Scientist: The surface this minibinder covers is a largely hydrophobic stretch of helices on an HxlR-type helix-turn-helix protein from Alphaproteobacteria.

The target sequence is: MKPRGGHISDSCRPISEILSRIGDKWTSLIITRLTEGPLRFNELKRQVHGISQKVLTATLRGLERDGFIERRVEPTVPPAVEYSLTPFGRELAEPLMALTRFALVNSQRMEAARQAYDERNGTPFTEASKPRRPMRLGMN

The 66-residue starting binder is: SYDFSFLDGDAMAELIEALASLVRFLRRWAERPGVSEEDRRSLRDMARDLERVVDRNRRKAAEAAQ

Modelled complex:
């Protein structure tokens, strides 16, 4: 029998599940940088502060697999690999940039709401609940 | 059930519209060629769940304005 999380708070689960499937922080930052033009791997790594090479590689592969970016070998000397948004990736960029901007502007209010929720419902899930290990891997 | 009452009216409107834009995008993703049936169902389910959140919060905003 497959658990659906029926005892998880209804107010948190639908949004959290959707955001975890497409709202990865690294995805939003990478797509935002690519809206200004193609970038090479090391340029992306420098502009997306804090991302490891391993995570950047995995994230770019996922974005390419889903059709949001394309990888192109530029005919320079020496040849260079560039990443750019596809037209579909530009469609994703609009809602992701709006949500990112909203979160940045409202981060204090959102953090206060999370703290109030955790105080009513016990230990924060970031420390206590993660070892149960998520049923999904990859970008989540 | 998802409640954004900690936001003021302008911030709520911006969030609602960003989420509505995301709903439209998810539905277009589900319609792309090459998307598996499993992924198509997941994208449509996500869009529907998110749309319920958008609609609920639009109703709350309309009620508060009256």
């Amino acid at each position: 029998m497959k658990p659906r999380g029926g005892h998880i708070s209804d107010s948190c689960r639908p949004i959290s599940e959707i955001l975890s499937r497409i709202g990865d922080k690294w995805t939003s930052l990478i797509i935002t940088r690519l809206t200004e033009g193609p970038l090479r791997f090391n340029e992306l790594k420098r502009q997306v502060h804090g991302i490891s090479q391993k995570v950047l590689t995995a994230t770019l592969r996922g974005l390419e697999r889903d059709g949001f970016i394309e990888r192109r070998v530029e005919p320079t000397v020496p040849p260079a690999v560039e990443y750019s948004l596809t037209p579909f990736g530009r469609e994703l960029a609009e809602p992701l940039m709006a949500l990112t901007r909203f979160a940045l502007v409202n981060s204090q209010r959102m953090e206060a709401a999370r703290q109030a929720y955790d105080e009513r419902n016990g230990t924060p899930f970031t420390e206590a609940s993660k070892p149960r290990r998520p049923m999904r891997l990859g970008m989540n | 059930s998802y409640d954004f009452s900690f936001l003021d009216g302008d911030a709520m409107a911006e969030l609602i519209e960003a989420l509505a834009s995301l709903v439209r995008f998810l539905r277009r993703w589900a319609e792309r060629p090459g998307v598996s049936e499993e992924d198509r169902r997941s994208l449509r389910d996500m869009a529907r769940d998110l749309e319920r959140v958008v609609d609920r919060n639009r109703r709350k905003a309309a009620e508060a304005a009256q």

How do they meet?

Colleague: All the structures and effects here come from computational prediction, not measurement. The binder's opening loop lies against target F102, R109 and M110. Its first helix sets A18, L22, F25 and W29 along a strip running from target L99 to F68, while its second reaches target I18.

Scientist: What is the verdict on F6Y with M46Y?

Colleague: Beneficial, by prediction, so this becomes the working design. Binder Y6 keeps the loop's contacts with target R109, M110 and A113. In the second helix, position 46 trades target I18 and R21 for I15 and L19. A ring may suit those aliphatic neighbours, but either replacement could be responsible.

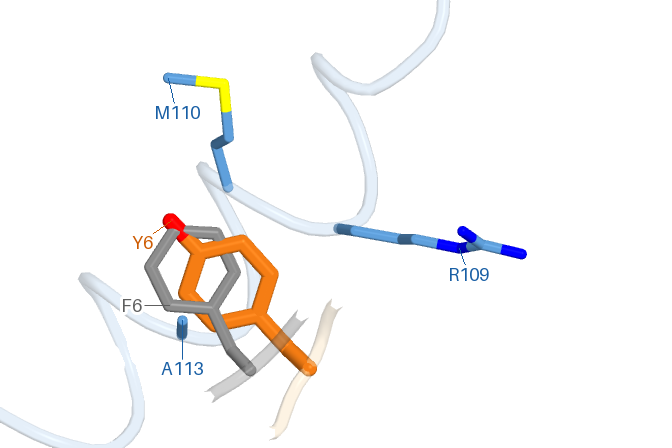
F6Y beside target R109, M110 and A113, with the old side chain gray, the new one orange and target residues blue. Here and below, any dashes link polar atoms that lie close in one sampled model; the text counts only contacts that most of the models share.

Scientist: Do Y6F and W29V strengthen the binder's hold?

Colleague: No, predicted binding gets far weaker, with no reliable placement. Binder W29 rests against target I18, I22, F68 and F88, a patch valine is probably too small to cover. The reversal at position 6 may also contribute.

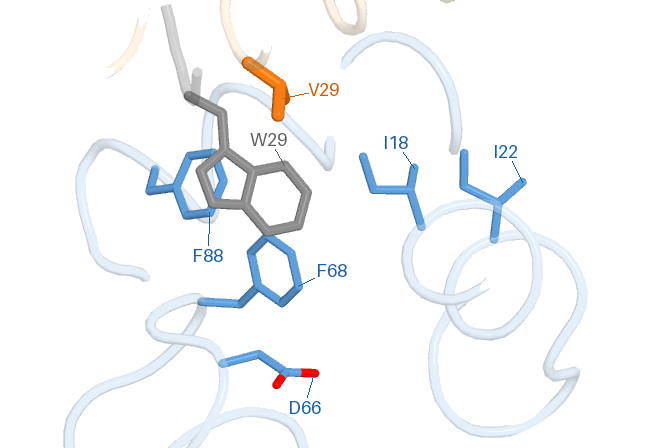
W29V with target I18, I22, F68 and F88.

Scientist: Is the binder improved by S42G?

Colleague: It appears not; predicted binding is about the same, so S42 stays. This second-helix serine only grazes target S16, and glycine grazes target I15 in a shifted pose. There seems little contact to lose.

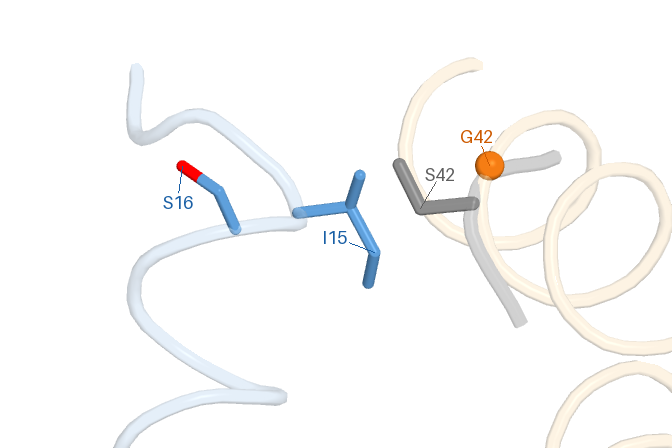
S42G near target I15 and S16.

Scientist: Does the variant with L15F and Y46M bind more tightly than the working design?

Colleague: No, it is expected to bind less tightly. Binder L15 normally meets target F102, and Y46 meets target I15 and L19. Crowding at the first site or losing the ring at the second could matter, but the variant's pose is uncertain.

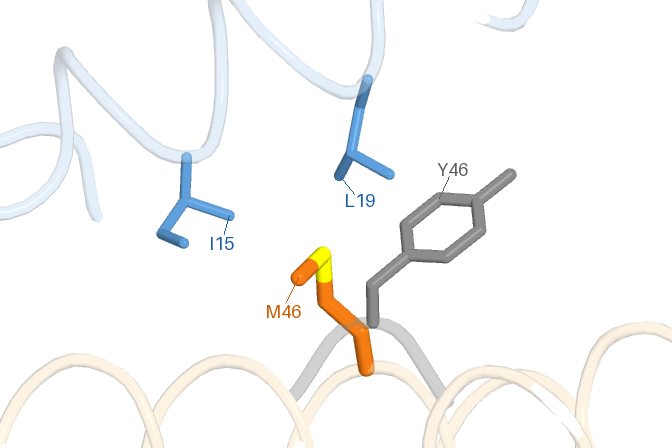
Y46M beside target I15 and L19.

Scientist: Tell me what L22W with R32Y does to the interaction.

Colleague: It loosens the modelled interaction. Binder L22 sits on target P95, and R32, just past the first helix, on target F88. Tryptophan may be too bulky, though there is no dependable new pose to show it.

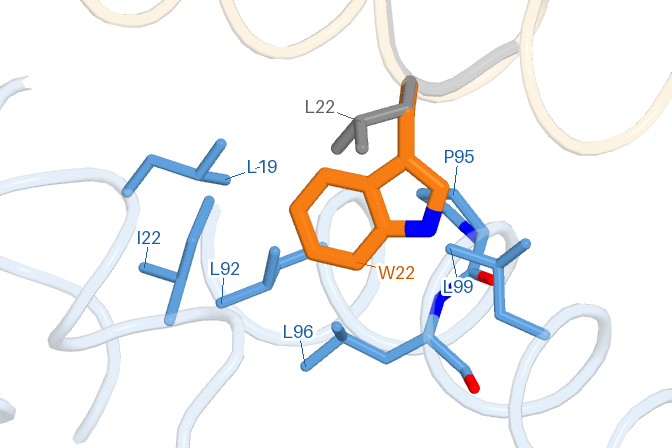
L22W, overlaid on the earlier pose, among target L19, I22, L92 and P95.

Scientist: How does W29R rank against the working design?

Colleague: Far below it in predicted binding, with no clear docking position. This replacement isolates binder W29. Arginine would bring charge to the nonpolar patch around target I22, F68 and F88. Together with the valine variant, it suggests a need for a large hydrophobic side chain.

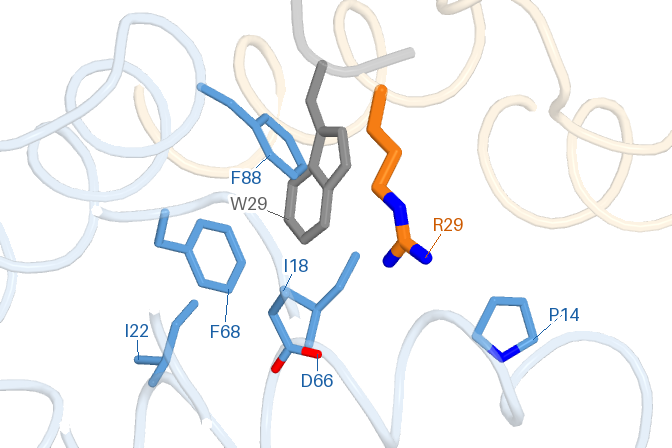
W29R with target I18, I22, D66, F68 and F88.

Scientist: And the verdict on A18G with L22D?

Colleague: Strongly detrimental in the prediction, which leaves the placement unresolved. Binder A18 touches target A98 and L99, next to L22 on target P95. Glycine can destabilize a helix and aspartate is costly to bury, so either could hurt.

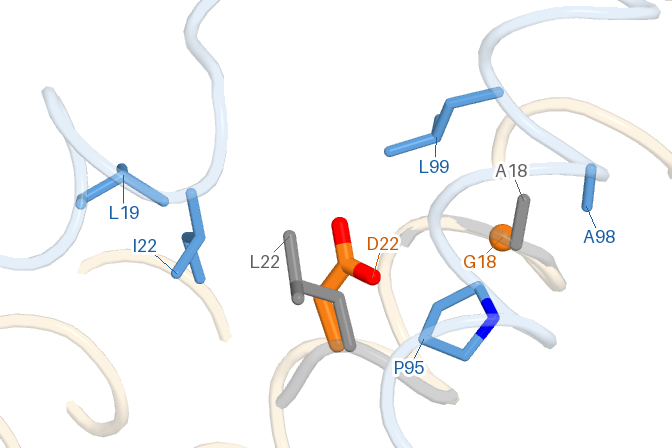
L22D and A18G, overlaid on the earlier pose, near target P95, A98 and L99.

Scientist: Do A18P and L19Q strengthen the hold?

Colleague: Yes, predicted binding strengthens greatly, and both join the working design. Proline keeps alanine's contacts with target A98 and L99, while glutamine, like leucine, just brushes L99. The binder shifts, bringing its F4 and E14 onto target F102 and its L7 onto target M110, while its Y6 leaves target R109. Proline often bends helices, which might explain the shift, but neither replacement is isolated.

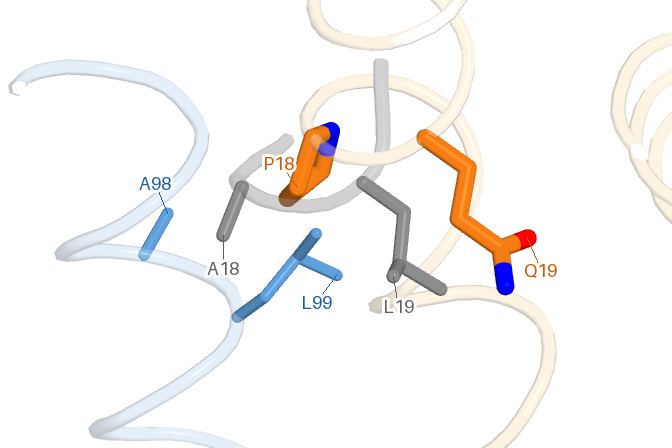
A18P and L19Q beside target A98 and L99.

Scientist: Does M12H improve the binder?

Colleague: It appears so in the prediction, and H12 is kept. Methionine at this first-helix position has no consistent partner, whereas histidine lies against the target's last residue, N140, and hydrogen-bonds to it. Binder L15, Q19 and N57 also gain contacts with N140, suggesting that a polar ring helps secure the target's tail.

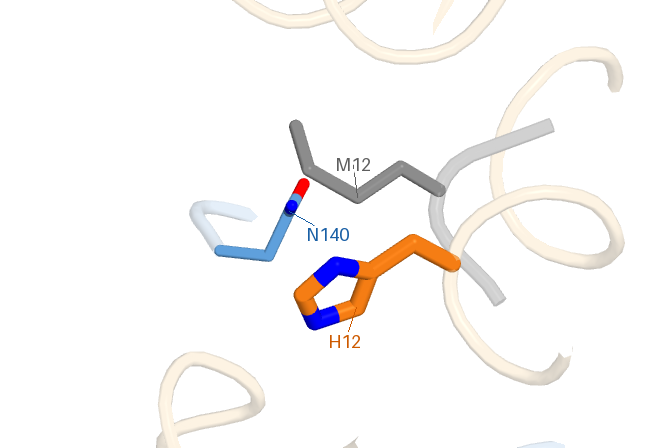
M12H beside target N140.

Scientist: Does the variant with S1D and L50I bind more tightly?

Colleague: No, less tightly, as modelled. Binder position 1 loses a glancing touch on target G23, and position 50, in the second helix, loses target M139. Binder L15 and Q19 also release target N140, and binder D3 loses its salt bridge to target R133. Either the added charge or the altered branching may unsettle the tail.

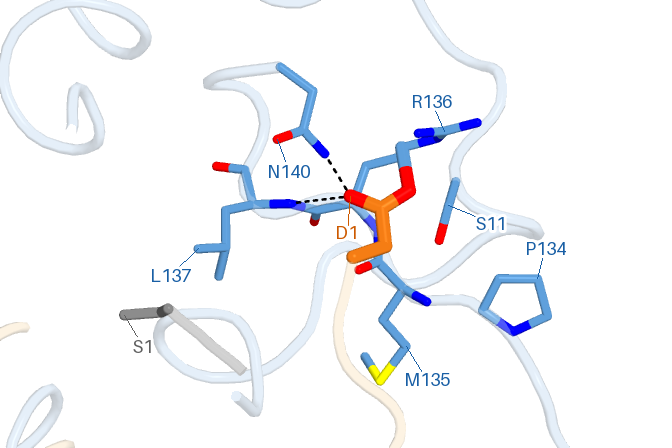
S1D, with the old binder overlaid on the new pose, near target S11, R136, L137 and N140.

Scientist: What does E14F do to the interaction?

Colleague: It is predicted to loosen it greatly. In the first helix, F14 keeps target F102 and adds V105, while binder E17 gains a salt bridge to target R101. But the pose moves, and binder Y2, D3 and F4 lose target A103, R133 and F102, respectively. Those loop contacts seem to outweigh the local gains.

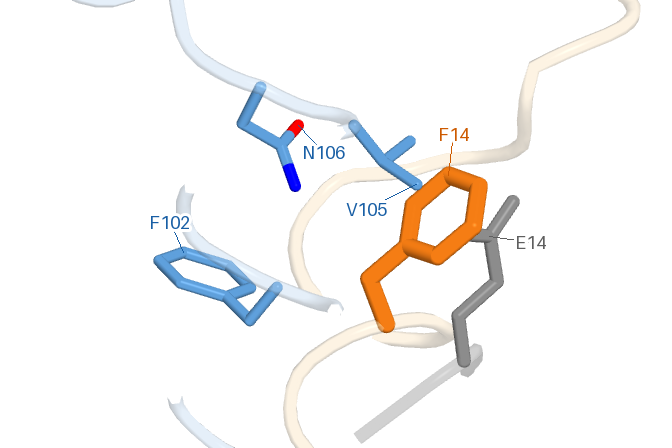
E14F with target F102, V105 and N106.

Scientist: Where does L7F with D49I rank?

Colleague: Far below the working design in computed binding, with no trustworthy pose. Binder L7 nestles among target F102, N106, R109 and M110, where a rigid ring may not fit. Binder D49 only skims target M139, but its replacement could share the blame.

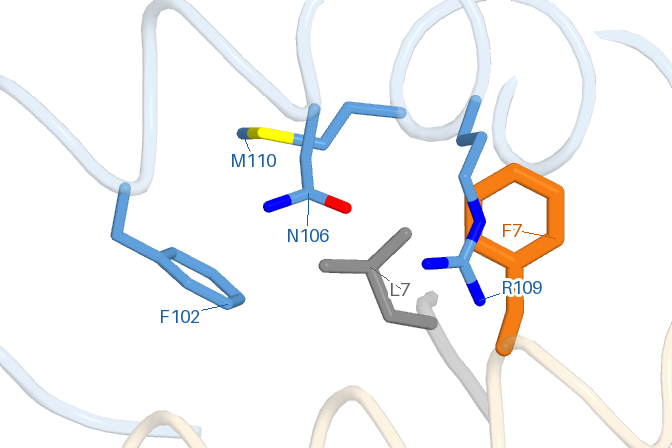
L7F, overlaid on the earlier pose, among target F102, N106, R109 and M110.

Scientist: What is the verdict on F25W with D39S?

Colleague: Highly detrimental, by prediction. Binder W25 meets the same target residues as phenylalanine: F68, F88, E91 and L92. In the second helix, position 39 exchanges target I18 for a faint touch on I15. The binder shifts and loses contacts with target A103, R133 and N140. The larger ring might displace it, though D39S could too.

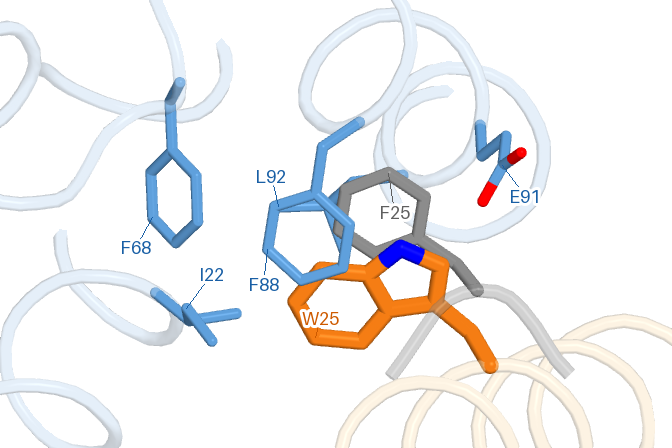
F25W among target F68, F88, E91 and L92.

Scientist: Do Y2F and Y6Q strengthen the hold?

Colleague: No, binding is expected to weaken. Binder position 2 moves from target A103 and M110 to L96 and L99, and position 6 gives up target A113 and Y117. Binder H12 and L15 also lose target N140. One or both tyrosines may help position the loop.

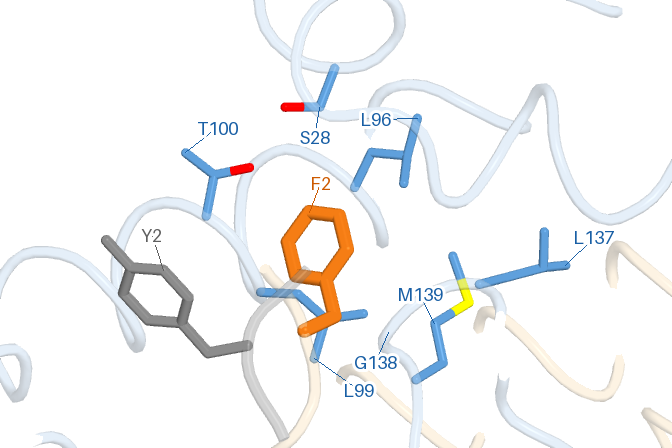
Y2F near target L96, L99, T100 and L137.

Scientist: Is the binder improved by F4H?

Colleague: It appears not; predicted binding worsens sharply. Binder F4 bridges the target's helical F102, A103 and M110 and its tail at G138 and N140. Histidine makes no lasting contact, the pose changes, and binder Y2, D3 and L7 lose contacts too. This site probably needs a nonpolar ring.

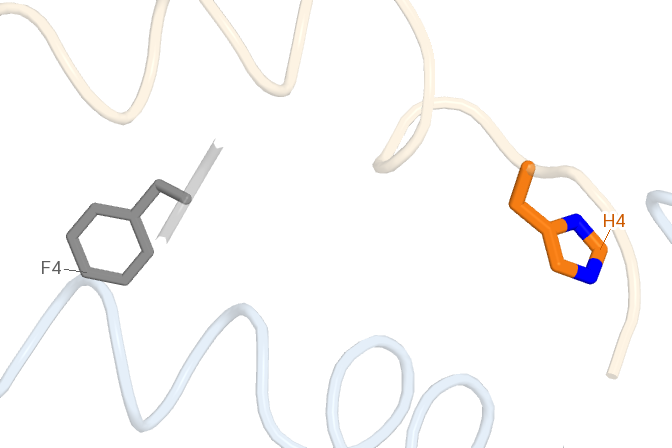
F4H, with the old binder overlaid on the new pose and no target residue near enough to draw.

Scientist: Does the variant with P18A and E63R bind more tightly?

Colleague: No, far less tightly by prediction, and its placement is uncertain. Binder P18 lies on target A98 and L99, while E63, in the second helix, has no regular partner. That points toward proline mattering, although the charge reversal cannot be excluded.

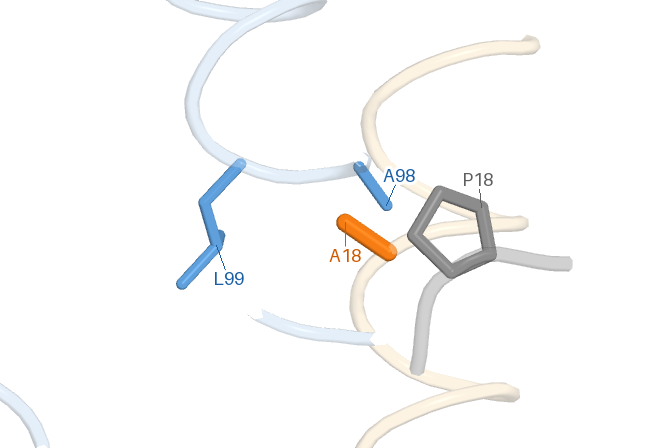
P18A beside target A98 and L99.

Scientist: Which design is best overall?

Colleague: The one carrying F6Y, M12H, A18P, L19Q and M46Y. It is predicted to bind far better than the start, with a confidently modelled interface.

Its sequence is: SYDFSYLDGDAHAELIEPQASLVRFLRRWAERPGVSEEDRRSLRDYARDLERVVDRNRRKAAEAAQ

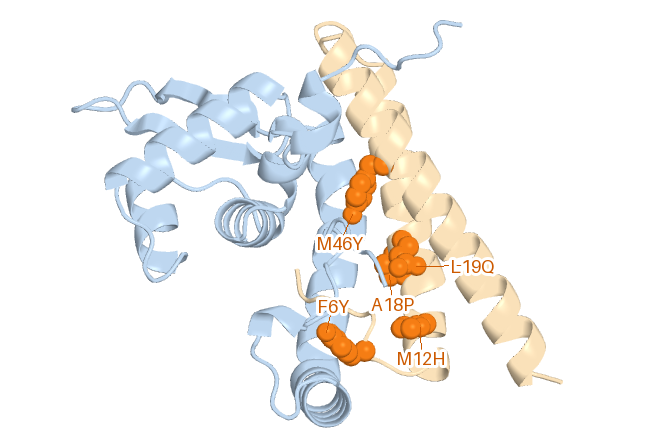
The final complex, with the target pale blue, the binder pale orange and side chains that differ from the start as orange spheres.

Scientist: So what does this target want from a binder?

Colleague: The predictions favor two hydrophobic anchors. Binder F4 and L7, flanked by Y2 and Y6, cover the region around target F102 and M110, while binder F25 and W29 cover target F68 and F88. Between them, they favor binder P18 paired with Q19, and leucine at 22. The target's tail takes hydrogen bonds from binder H12, Q19 and N57 and nonpolar contact from binder Y46 and L50. Binder D3, D8 and R28 add salt bridges to target R133, R109 and E91.

Single replacements argue against histidine at binder position 4, arginine at 29 and phenylalanine at 14. Paired ones suggest, less firmly, avoiding extra bulk at 7, 15, 22 and 25, or charge at 22. Above all, the predictions favor keeping both anchors and the tail engaged together.